Q: The target is the TrpR-related protein YerC/YecD from unclassified Bacillota: MDDKYLMLYEAFLTCESQDEIRVFLEDVCTYKEIEAMADRLWVARLLSAGYTYEHIEKMTSISSATISRVNRCLIKGNGGYRNVLEKSGTK

The starting nanobody, numbered sequentially, is: QVQLQESGGGLVQPGGSLRLSCSASGSTSSIFGMGWYRQALGKQRELVANIFGDGFTAYIDSVKGRFTISRDNAKNMVYLQMNSLKPEDTAVYFCNAVDFSRDGDAPFEHYWGQGTQVTVSS

Here is the predicted structure of the unmutated complex.
Amino acid sequence: MDDKYLMLYEAFLTCESQDEIRVFLEDVCTYKEIEAMADRLWVARLLSAGYTYEHIEKMTSISSATISRVNRCLIKGNGGYRNVLEKSGTK
Amino acid sequence: QVQLQESGGGLVQPGGSLRLSCSASGSTSSIFGMGWYRQALGKQRELVANIFGDGFTAYIDSVKGRFTISRDNAKNMVYLQMNSLKPEDTAVYFCNAVDFSRDGDAPFEHYWGQGTQVTVSS
Repeated sequence: MDDKYLMLYEAFLTCESQDEIRVFLEDVCTYKEIEAMADRLWVARLLSAGYTYEHIEKMTSISSATISRVNRCLIKGNGGYRNVLEKSGTK
Repeated sequence: QVQLQESGGGLVQPGGSLRLSCSASGSTSSIFGMGWYRQALGKQRELVANIFGDGFTAYIDSVKGRFTISRDNAKNMVYLQMNSLKPEDTAVYFCNAVDFSRDGDAPFEHYWGQGTQVTVSS
């Protein structure tokens, strides 16, 4: 079995609430890792709202390199940002 | 493909309030965010507030605490409650909706209403 990545994905699917996800992430990740993930998703939302890179840099402390990487993933990534934005945005 | 119609603009004194409304119709099932932009005379259009279907919101700093964006998903309506209005809020306000782009050069496509004038003057 025993693809460790499959086990990780299945662990997220086992969580049934925000609180269960929070405590799992807090055990598995450092604060910096959680913050980086939250920042990248926030950047994706701000880009979708029409904010420029310059505006996002001023609103946040997030580097232009990170903003550019998120944007590239929105265009040519694996669909992860698009799927989450679509599902959360349409209800 | 998506039609947006604004209402609620008008003339108001400083310190007053207005509520803008925007209805969305057409092919709206993939729209994942809606918002308000404004354009003052001689200036570029700027984002004011945005809301997603899950209720997350974003505001520019100059309107935080004074403006509130809200959404009625059942009616495909977005509202902007504008309180403590100042002369610098004078602009044409545009409703906006966002979908993913089908163009490989950009991630998003935006739809716009015709705009509604808000004038704040004594």

All structures and binding effects here are computed rather than measured, reflecting how a structure prediction model rates the interface.

What does F to V at binder position 108 do?

A: It is predicted to be deleterious. In CDR3, F108 rests against target L47, S48 and L74. With valine the model finds no reliable placement, perhaps because the shorter side chain cannot span that patch.

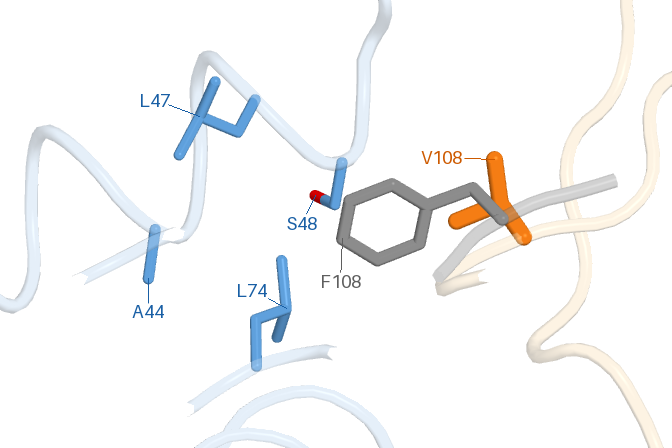
F to V at position 108 near target L47, S48 and L74, with the old side chain gray, the new orange and target residues blue. Each close-up shows one of several predicted models, with close polar atoms joined by dashes; the text counts only contacts that most of the models share.

Q: And G to L at position 53, in CDR2?

A: This variant is a poorer predicted binder than the start. G53 makes a backbone hydrogen bond with target G89. Leucine leaves the pose uncertain and may crowd that close approach.

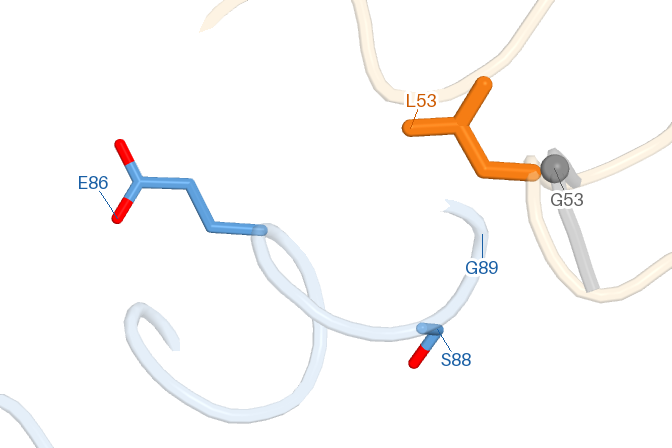
G to L at position 53, near target E86, S88 and G89.

Q: What about F to I at position 56 with P to L at position 107?

A: The pair is predicted to be strongly beneficial and becomes the reference. In CDR2, F56 lies against target R45, whereas I56 meets W42. In CDR3, position 107 keeps target L74 and trades I75 for R82. Binder E46 and N50 gain hydrogen bonds to target H55 and Y51, respectively, while binder D54 loses target S88 and binder F108 loses target L47. The aliphatic side chains may let the nanobody settle differently, but neither substitution can be credited alone.

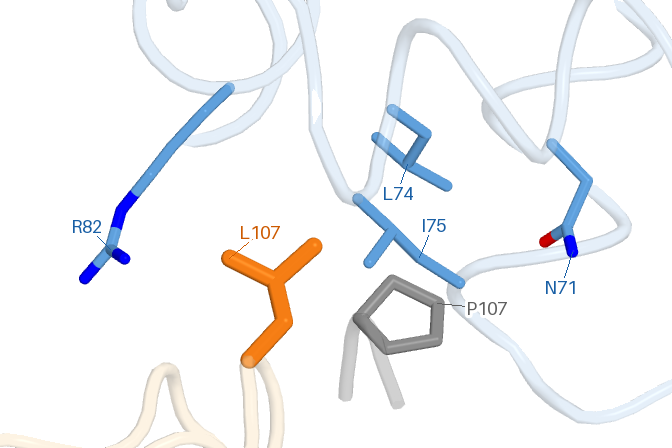
P to L at position 107, near target L74, I75 and R82.

Q: From that reference, how does F to W at position 52 fare?

A: It is far inferior by the score. F52, in CDR2, contacts target W42, R45 and A49. Tryptophan keeps the first two and hydrogen-bonds to target S48. Some starting contacts return, but others go, including the bond from binder E46 to target H55, suggesting that the larger ring shifts the interface.

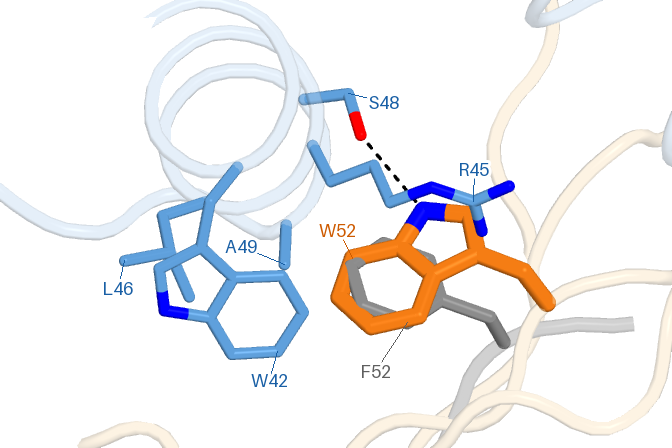
F to W at position 52, near target W42, R45, S48 and A49.

Q: And I to R at position 56?

A: The variant is much less likely to bind, by the model. It has no dependable pose, but a charged side chain plausibly suits target W42 less well than isoleucine's compact, nonpolar one.

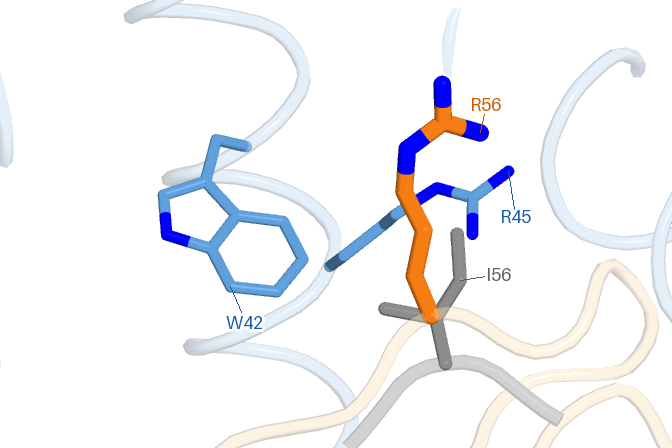
I to R at position 56, beside target W42 and R45.

Q: What happens with F to Y at position 52?

A: This is predicted to be strongly deleterious, and the complex becomes uncertain. Tyrosine adds only a hydroxyl, which may lack room or a partner where phenylalanine meets target W42, R45 and A49.

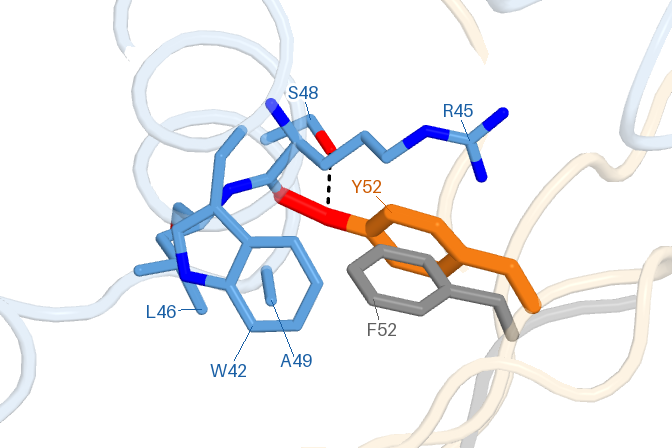
F to Y at position 52, beside target W42, R45 and A49.

Q: How about F to R at position 100 with L to Q at position 107?

A: A much weaker binder is expected. In the reference, these CDR3 residues cover target L74, R82, L85 and E86. The variant cannot be placed reliably. Both substitutions add polarity, and arginine might repel target R82, but their effects cannot be separated.

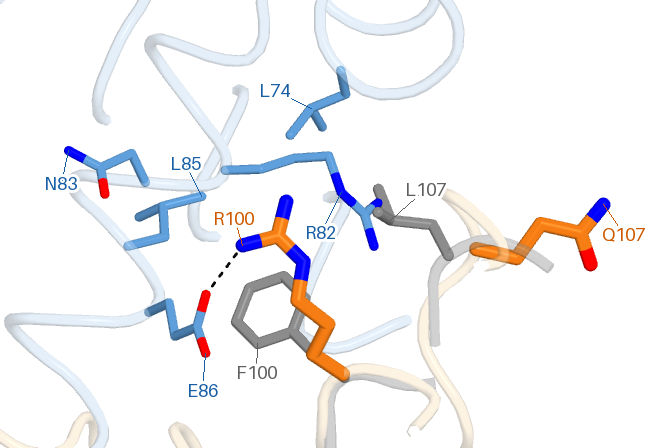
F to R at position 100 and L to Q at position 107, near target L74, R82, L85 and E86.

Q: And F to L at position 100 alone?

A: It is a far poorer predicted binder. Leucine retains target R82 and E86 but loses L85. Binder R102 gains a salt bridge to target E86, and binder L107 swaps packing for a backbone hydrogen bond to target R82. These polar gains apparently cannot replace the ring's broad nonpolar contact.

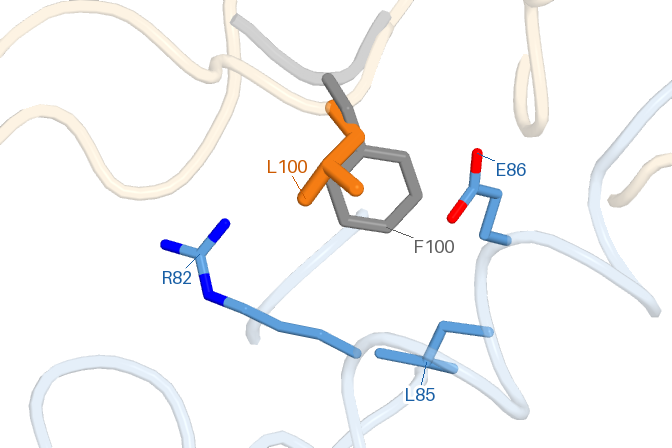
F to L at position 100, beside target R82, L85 and E86.

Q: What of F to L at position 32 with D to E at position 54?

A: Binding is much less likely, by the model. F32, in CDR1, sits against target S48 and G89, while D54, in CDR2, forms a salt bridge with target R45. The new pose is unresolved. Glutamate preserves the charge, so its extra length or the missing ring could be responsible.

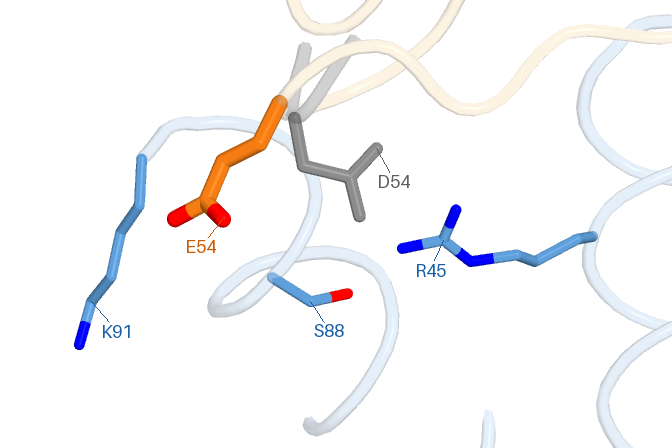
D to E at position 54, overlaid on the earlier design's pose near target R45, S88 and K91.

Q: And F to G at position 32 with G to Q at position 53?

A: Together they are predicted to be highly deleterious. No trustworthy pose emerges. Removing the ring may leave a gap beside target S48, while glutamine may strain the loop where glycine grazes target G89 and K91.

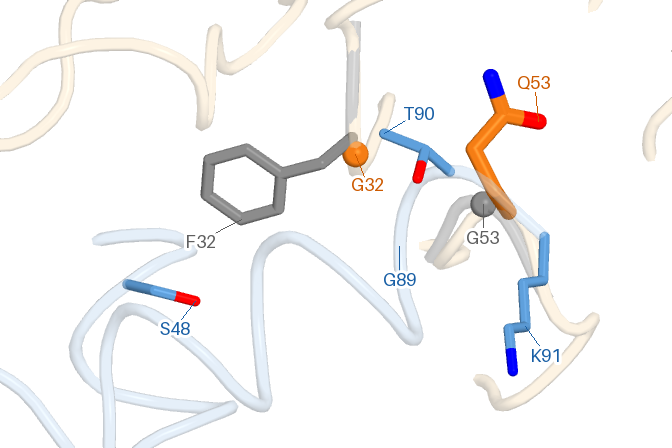
F to G at position 32 and G to Q at position 53, near target S48, G89 and K91.

Q: What does A to T at position 58 do?

A: The variant is expected to be a much weaker binder. A58, in CDR2, nestles against target W42 and Y51, its backbone hydrogen-bonding to the latter. Threonine's branch may not fit there, though the new geometry is uncertain.

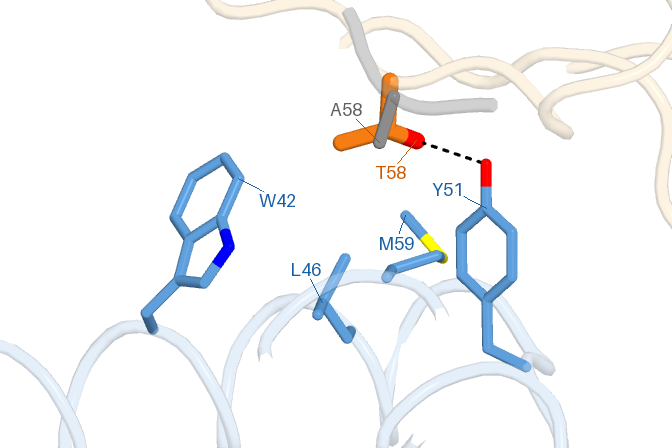
A to T at position 58, near target W42, L46 and Y51.

Q: How about F to I at position 32 with F to Y at position 52?

A: This pair is far inferior by the score, with no clear binding arrangement. It alters the rings facing target S48 and G89, and W42, R45 and A49. Tyrosine already fares badly alone, so isoleucine's share is unknown.

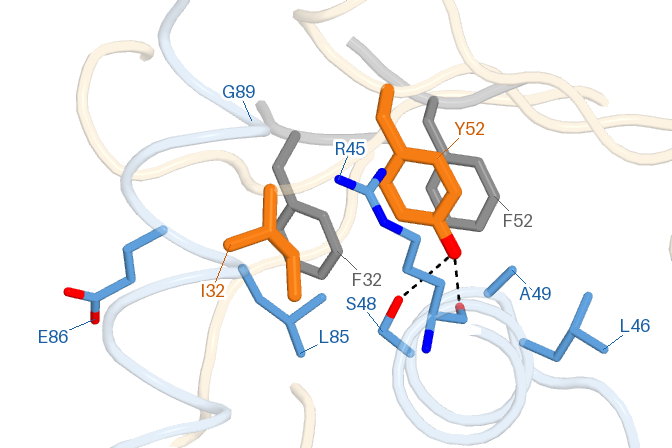
F to I at position 32 and F to Y at position 52, near target R45, S48, A49 and G89.

Q: And F to Y at position 52 with V to L at position 98?

A: The result is a much poorer predicted binder. V98, in CDR3, only brushes target S48 and A49. The pose is unreliable, and nothing suggests that a larger side chain here offsets the tyrosine.

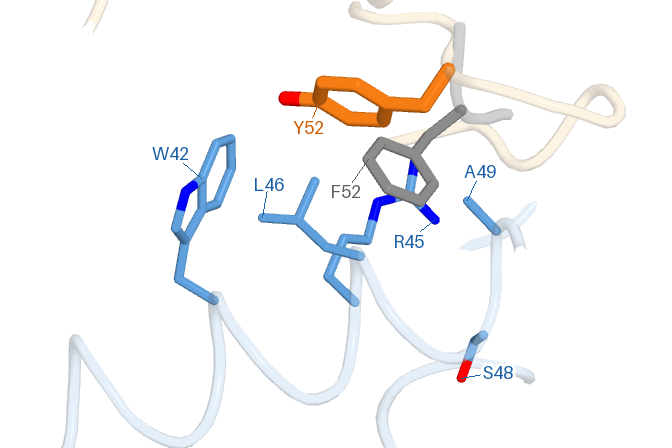
F to Y at position 52, near target W42, R45, S48 and A49.

Q: What about T to I at position 57 with Y to F at position 59?

A: These CDR2 substitutions are predicted to be strongly deleterious. T57 skims target W42, and Y59 skims target Y51 and M59. Both lose a hydroxyl and the model cannot settle on a pose, but such marginal contacts do not explain the large drop.

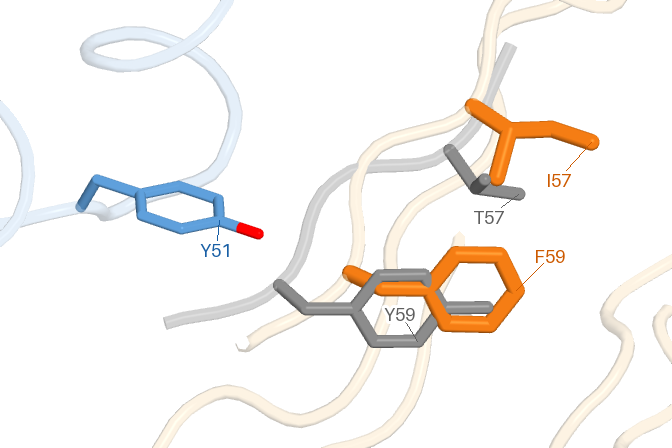
T to I at position 57 and Y to F at position 59, with target Y51.

Q: And D to L at position 54 with Y to L at position 59?

A: This variant is far less likely to bind, by the model, and its placement is uncertain. Leucine cannot form aspartate's salt bridge with target R45, a plausible cost, although losing the ring near target Y51 may also matter.

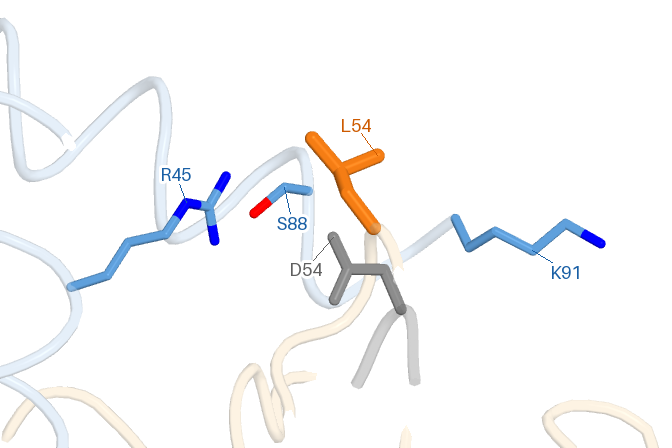
D to L at position 54, near target R45, S88 and K91.

Q: How does F to W at position 108 fare?

A: It is predicted to be beneficial and becomes the reference. Tryptophan keeps phenylalanine's contacts with target S48 and L74 and adds a hydrogen bond to S48. Its broad ring and NH donor probably suit a patch that pairs leucine with serine.

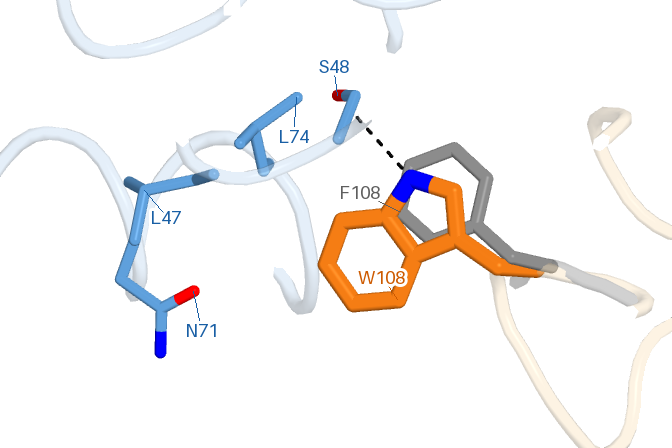
F to W at position 108, near target L47, S48, N71 and L74.

Q: Which design is best overall?

A: The one carrying I56, L107 and W108, a far better predicted binder than the start, with a confidently modelled interface: QVQLQESGGGLVQPGGSLRLSCSASGSTSSIFGMGWYRQALGKQRELVANIFGDGITAYIDSVKGRFTISRDNAKNMVYLQMNSLKPEDTAVYFCNAVDFSRDGDALWEHYWGQGTQVTVSS

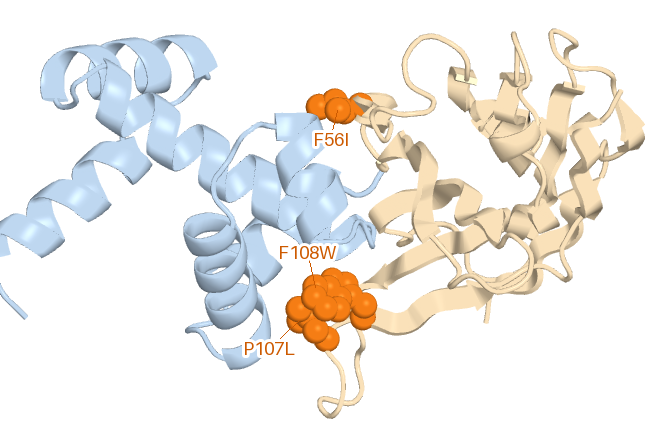
The final complex, with the target pale blue, the binder pale orange and side chains that differ from the start as orange spheres.

Q: What does this target want from a binder?

A: The predictions favor closely fitted nonpolar side chains supported by polar bonds. In CDR3, that means tryptophan at 108 against target S48 and L74, and phenylalanine at 100 across target R82, L85 and E86. Aliphatic I56 and L107 are favored as a pair, the first meeting target W42 and the second L74 and I75.

Around target W42, the predictions prefer phenylalanine at 52 and a small alanine at 58. They also favor glycine at 53 beside target G89. Keeping binder F32, T57, Y59 and the D54 salt bridge to target R45 looks prudent, though that evidence comes only from paired substitutions. Hydrogen bonds from binder E46 and N50 to target H55 and Y51 are modelled but untested.

The predictions argue against extra bulk at 52, 53 or 58, arginine at 56, and smaller aliphatic replacements for the rings at 100 and 108.